Researcher: The target is the peroxide stress protein YaaA from Lactobacillales: MNIIISPSKEMTSTDSQQPAIHLYNGLQFRYLRENLTNEDFSFLNQQLHIISAEHGLLRPLDEIGAYRRDFTEKGLYKKWNDQIYQALVKEGRTILNVASDEFSKTITRYATPEDHIVSVSFFERDSEGHLKKHSTISKKGRGQLVNFIARKRVTNLTDIKSFTDMGYQFSETESGPINWVFIRPKGA

The starting binder is this nanobody: QVQLVESGGGLVQAGGSLRLSCAASGSDGDILEMGWYRQAPGKERELVAAITKDHVWIYADSVKGRFTISRDNAKNTVYLQMNSLKPEDTAVYYCNFWYIRESGDDIDFSHYWGKGTPVTVSS

Computed backbone of the complex, before any changes:
Amino acid sequence: MNIIISPSKEMTSTDSQQPAIHLYNGLQFRYLRENLTNEDFSFLNQQLHIISAEHGLLRPLDEIGAYRRDFTEKGLYKKWNDQIYQALVKEGRTILNVASDEFSKTITRYATPEDHIVSVSFFERDSEGHLKKHSTISKKGRGQLVNFIARKRVTNLTDIKSFTDMGYQFSETESGPINWVFIRPKGA
Amino acid sequence: QVQLVESGGGLVQAGGSLRLSCAASGSDGDILEMGWYRQAPGKERELVAAITKDHVWIYADSVKGRFTISRDNAKNTVYLQMNSLKPEDTAVYYCNFWYIRESGDDIDFSHYWGKGTPVTVSS
């Protein structure tokens, strides 16, 4: 199973290169790394990919330096065209999309019927039953899902539905076959 | 409110082709997924194919290579081209549109189903 995630604008302060999974330091990555061992990161390195506007398709343990670039820069989608997609599908065609649209577009635009792509979304339900969406909710949920994958040695899509960390539950009623929805109580 | 109208079903010989259409009238926010499901007598409803606004699709293993899902955004219409039909494809075919509506921070999901269009494949 291939897993894709977004990078982070927030990066650790350093003059030297370091593994991408440790360089990126936004909220998603802080939740992702929580209580993981080196063995857990080695496991993630087999399945997890970080999409970078600067570097293309990264593995967690690839050493990179700090940079500033994202797909809001004109012409970058055209520059990359299908190169990130082609690099990813060399590893397999079952893809768990945990990335935001800005980055996942580099994959989904080129998808074929041979590809099996599932996207995940995270929401909180308030005390009145209303579903809430916010970038913070999304970043926390994405990071915690990847942390769960590492800790439980998840290698297939069906096991993703067992994600219950921080009170999340897979919602059958809110999910489609391609877009999977996880909901937790607000404040959990 | 959304109303879905299917068309294109009927009786066809094995090896033949049919094209199903499903058009939505009305609106309930943005369409996330459109899909085709089927239910044969005595069986549970099953996914046949689905497609998203982001050009991602899925097919049931039993129809891969024979069926093609497509969409026309200008007409809010989803299609199912069914080729090399087999008696096992005999079922009532239902379209489904899945909507998301955002209002501030609030999210609502809605699923709408067509009434179904029968497909019979004779041997």

How does it sit?

Modeller: All structures and outcomes here are computed predictions, untested in the laboratory. Numbering is sequential along each chain, not an antibody scheme. In CDR1, E33 hydrogen-bonds to target I178 and N179. CDR2 covers target T108, P113, H116 and I178. CDR3 pairs its backbone with target L131 and K133, and rests I107 and F109 against target F123.

Researcher: The first step is V56→L/D106→V. V56 touches target T108 and I117, while D106 forms a salt bridge with target K132. What happens?

Modeller: The modelled interface improves, making this the running best. L56 keeps those neighbours, V106 lies against target H130 and K132, and binder D105 takes over the salt bridge. Binder H111 gains a hydrogen bond to the target S175 backbone. Added nonpolar contact with charge pairing preserved may explain it, though neither mutation is isolated.

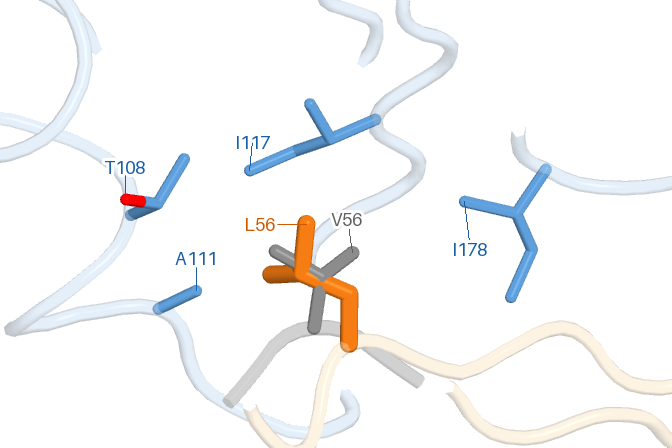
V56→L, old side chain gray and new orange, with target T108, A111, I117 and I178 in blue. In every panel, a dashed line is a polar contact in that particular model; the discussion ignores those that don't recur across predictions.

Researcher: And E33→D/I58→L? E33 hydrogen-bonds to the backbone of target I178 and N179 and to the N179 side chain. I58 contacts target H116 and I178.

Modeller: The modelled interface is about the same, so neither is kept. The shorter D33 holds the side-chain bond but loses the backbone ones, and L58 adds target P177. A new bond from binder W98 to the target E174 backbone may compensate.

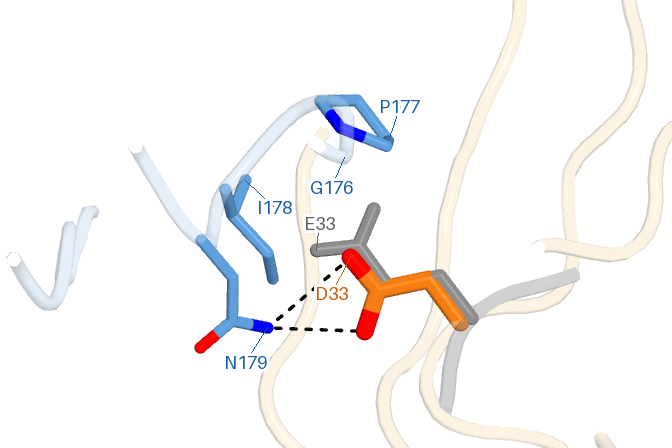
E33→D beside target G176 to N179.

Researcher: What about A50→K/I107→Y? A50 touches target P177; I107 meets target F123 and K133 and pairs backbones with L131.

Modeller: The modelled interface deteriorates sharply, and both are dropped. The binder cannot be placed reliably, leaving no contacts to interpret. Either larger side chain might crowd its site.

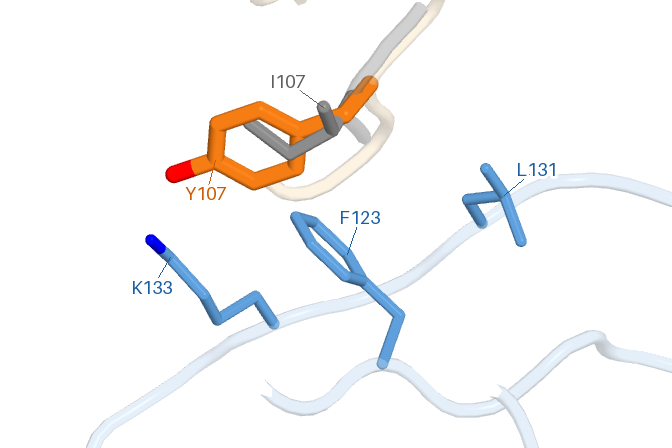
I107→Y with target F123, L131 and K133.

Researcher: Next is E33→W/V106→F. E33 bonds to target I178 and N179, and V106 contacts target H130 and K132.

Modeller: Here the modelled interface deteriorates, so the running best stands. W33 meets target G176 and P177 without hydrogen bonds. F106 keeps its neighbours, but binder D105 loses its salt bridge. Bulk at either position may disturb the fit.

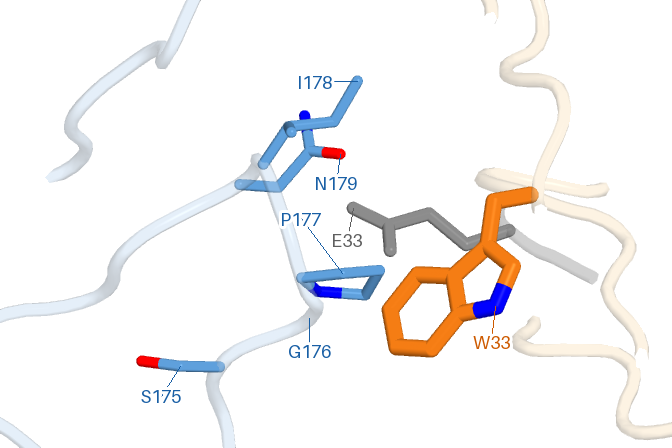
E33→W against target S175 to N179.

Researcher: How does E33→D/W57→R fare? E33 has those same bonds, and W57 rests on target T112 and P113.

Modeller: It leaves the modelled interface much as it was, and is set aside. D33 again loses the backbone bonds, while R57 retains only target P113. The ring at binder position 57 seems dispensable.

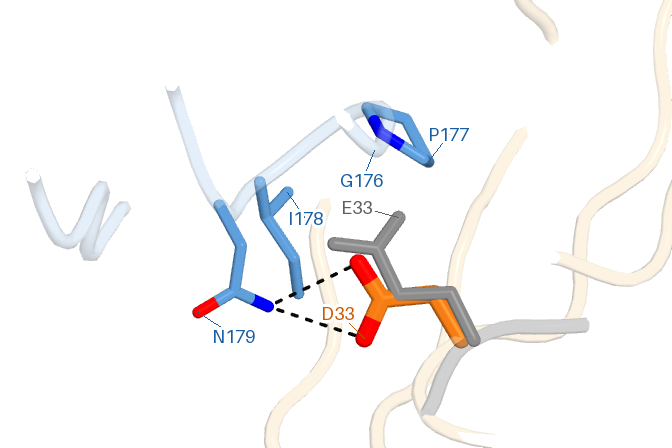
E33→D near target G176 to N179.

Researcher: H111→N changes the residue bonded to the target S175 backbone. Does that matter?

Modeller: The modelled interface hardly changes, and H111 stays. N111 only grazes target T173, suggesting the lost bond contributes little.

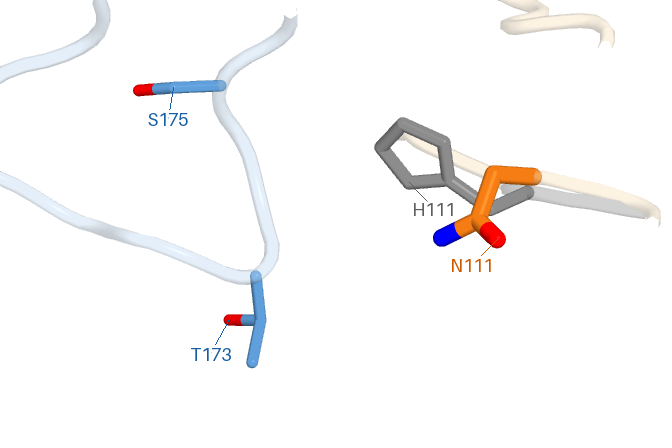
H111→N with target T173 and S175.

Researcher: And I51→L/D105→P? I51 brushes target I178; D105 has the salt bridge to target K132 and a backbone bond to K133.

Modeller: The modelled interface holds level; neither is adopted. L51 remains peripheral. P105 keeps the backbone bond and leans on target K132, which may offset the lost charge pairing.

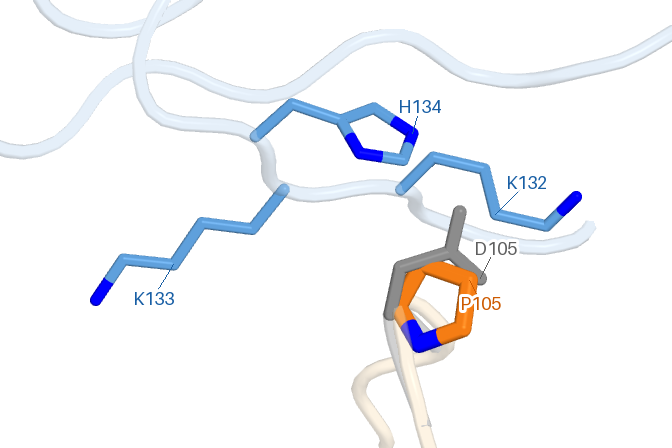
D105→P beside target K132, K133 and H134.

Researcher: What does E33→D do alone, given E33's bonds to target I178 and N179?

Modeller: It makes little difference to the modelled interface, so E33 remains. D33 keeps the side-chain bond to target N179, and binder W98 again bonds to target E174, possibly balancing the lost backbone bonds.

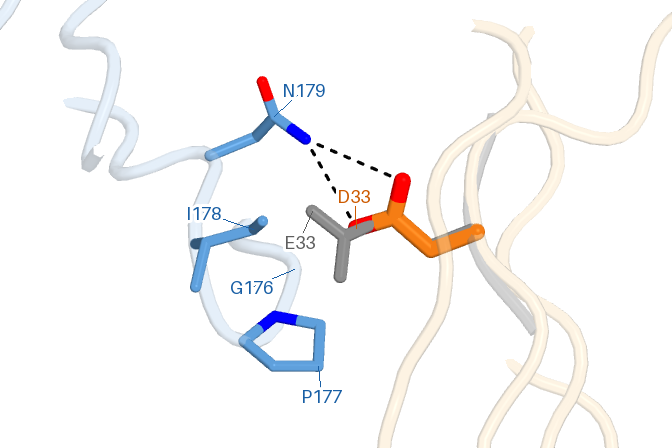
E33→D with target G176 to N179.

Researcher: Then W57→T, replacing the ring on target T112 and P113?

Modeller: This improves the modelled interface, and T57 joins the running best. It only skims target P113, D115 and I178, and binder L56 loses target T108. The contacts don't explain the gain; perhaps the large ring fits awkwardly.

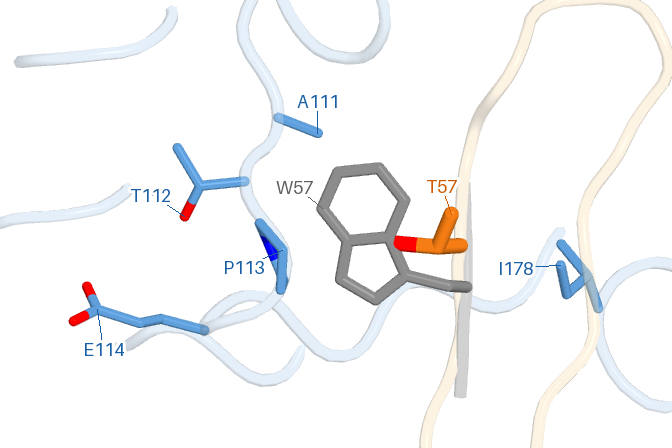
W57→T near target A111 to E114 and I178.

Researcher: F109 sits among target F123, L131, E174 and V181. What of F109→W?

Modeller: The modelled interface deteriorates, so F109 stays. W109 has the same neighbours, but binder H111 loses its bond to target S175. This largely hydrophobic site probably accommodates the smaller ring more easily.

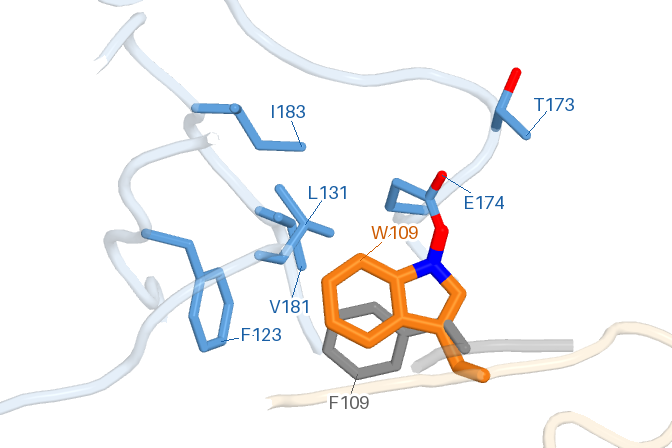
F109→W among target F123, L131, E174 and V181.

Researcher: Next comes T52→S/W98→L. T52 touches target I178, and W98 spans target E174 to G176, N179 and V181.

Modeller: With this pair the modelled interface improves, and both are carried forward. S52 keeps target I178, while L98 only brushes target E174 to G176. Binder L56 regains target T108, and binder I58 reaches target P177. Smaller side chains may let CDR2 settle closer, though the credit cannot be divided.

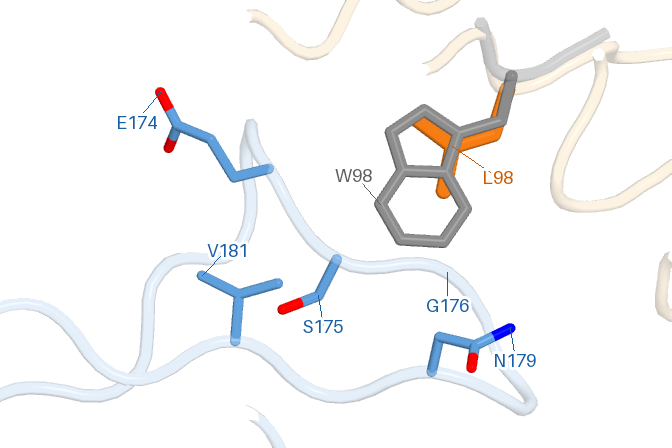
W98→L with target E174 to G176, N179 and V181.

Researcher: And L56→V/E102→R? L56 contacts target T108, I117 and I178; E102 forms a salt bridge with target K133.

Modeller: The modelled interface is essentially unchanged, and so the running best stands. V56 retains only target T108, and R102 scarcely meets target K133. Neither the longer leucine nor that salt bridge appears essential.

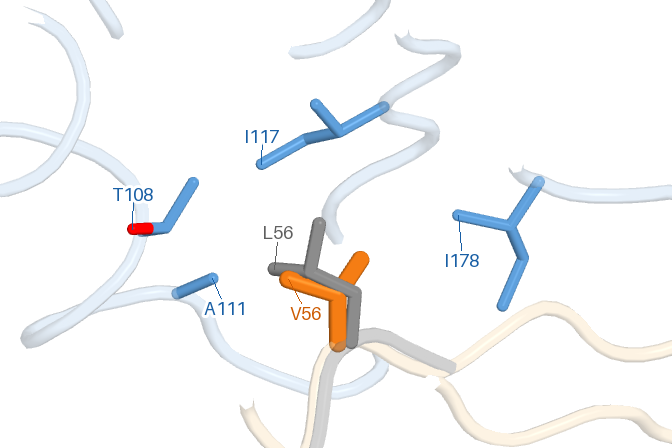
L56→V with target T108, A111, I117 and I178.

Researcher: What about E33→D/I107→V? E33 still bonds to target I178 and N179, and I107 engages target F123, L131 and K133.

Modeller: No real change comes to the modelled interface, and neither is kept. D33 now makes the backbone bonds too, and V107 preserves isoleucine's contacts, so the shorter residues seem to do the same jobs.

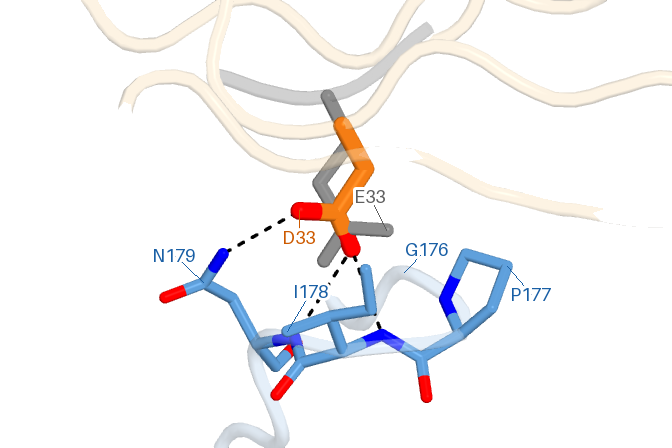
E33→D alongside target G176 to N179.

Researcher: E33→M/Y59→F alters that same partner of target I178 and N179, plus a tyrosine grazing target P113. The result?

Modeller: A comparable modelled interface, with neither retained. M33 lies against target P177 and I178 without hydrogen bonds, and F59 stays marginal. Nonpolar contact from a flexible chain may substitute for the polar bonds.

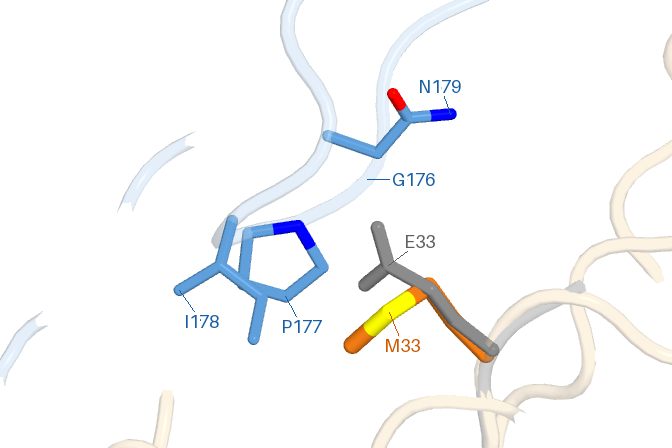
E33→M beside target G176 to N179.

Researcher: And Y59→R alone, at that light contact with target P113?

Modeller: The modelled interface stays level, and Y59 remains. R59 touches target P113 just as faintly, probably too little to matter.

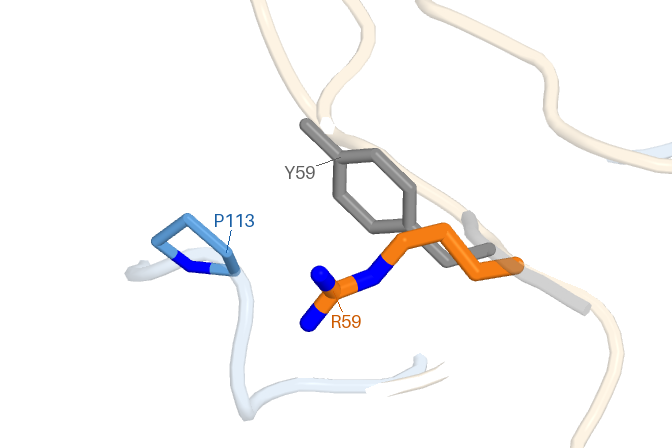
Y59→R near target P113.

Researcher: How about Y59→K/D105→Y? Y59 skims target P113, and D105 bonds to target K132 and K133.

Modeller: Little shifts in the modelled interface, so both are left behind. K59 has no lasting contact. Y105 loses the salt bridge but meets target H134 and keeps the backbone bond to K133, which may matter more than charge.

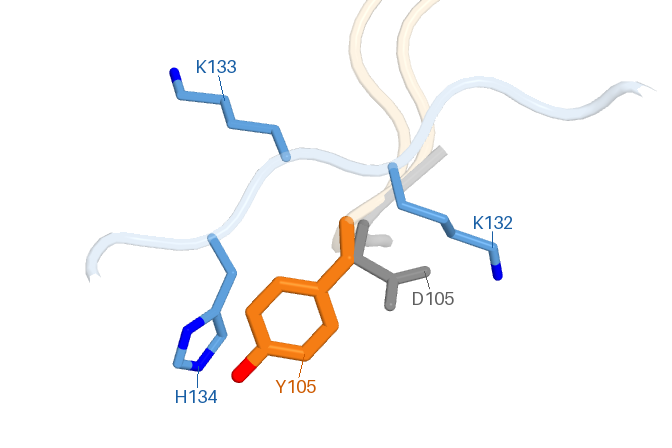
D105→Y with target K132, K133 and H134.

Researcher: What does E33→D alone do on this running best, where E33 bonds to target I178 and N179?

Modeller: The modelled interface is no better or worse, and E33 stays. D33 reproduces those bonds, so either acid apparently reaches.

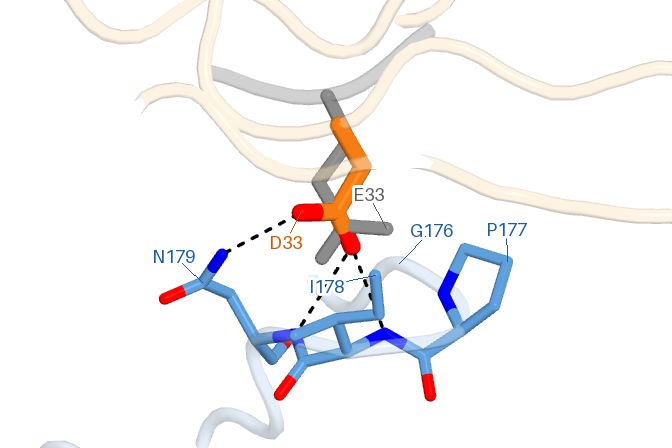
E33→D facing target G176 to N179.

Researcher: And I58→L/Y59→V? I58 lies against target H116, P177 and I178, with Y59 just reaching target P113.

Modeller: The modelled interface is about equal, and neither is adopted. L58 keeps the same partners, as suits a similar hydrophobic residue, while V59 makes no consistent contact.

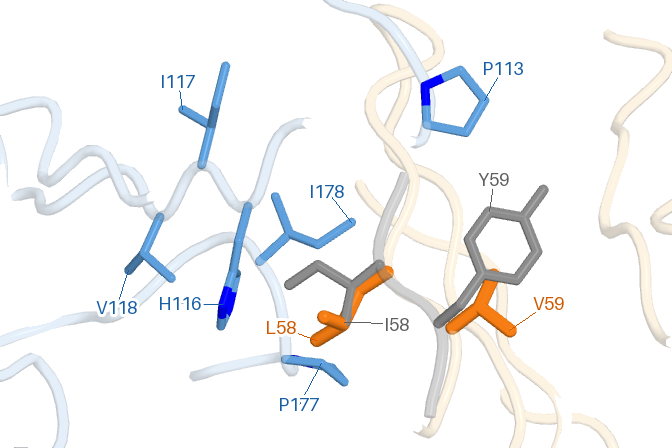
I58→L/Y59→V with target P113, H116, P177 and I178.

Researcher: Which design is best overall?

Modeller: The one carrying T52→S/V56→L/W57→T/W98→L/D106→V, whose modelled interface is confidently placed and greatly improved over the start: QVQLVESGGGLVQAGGSLRLSCAASGSDGDILEMGWYRQAPGKERELVAAISKDHLTIYADSVKGRFTISRDNAKNTVYLQMNSLKPEDTAVYYCNFLYIRESGDVIDFSHYWGKGTPVTVSS

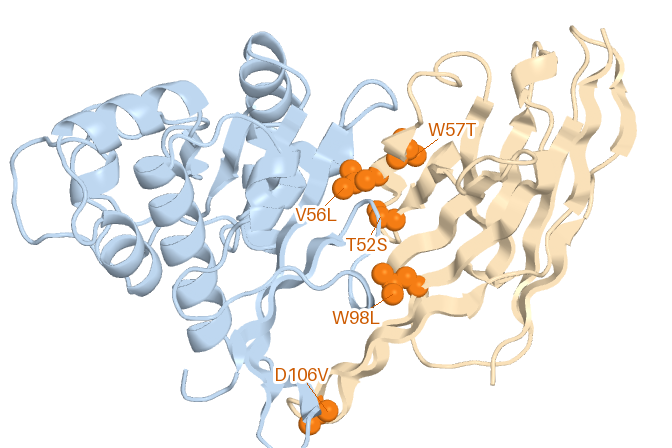
The final complex, target pale blue and binder pale orange, with side chains that differ from the start as orange spheres.

Researcher: So what does this target want from a binder?

Modeller: The predictions favor a CDR3 that pairs its backbone with target L131 and K133, with isoleucine or valine at binder position 107 and phenylalanine at 109 against target F123. They also favor aliphatic residues at binder positions 56 and 58 over target T108, H116, I117 and I178. Binder position 33, facing target P177 to N179, accepts either acid or methionine.

Threonine is preferred to tryptophan at binder position 57, and S52, L98 and V106 are favored as members of pairs. Binder position 59 is permissive, and individual salt bridges appear expendable. The main thing to avoid is extra bulk at close contacts: tryptophan at 109, and the combinations A50→K/I107→Y and E33→W/V106→F.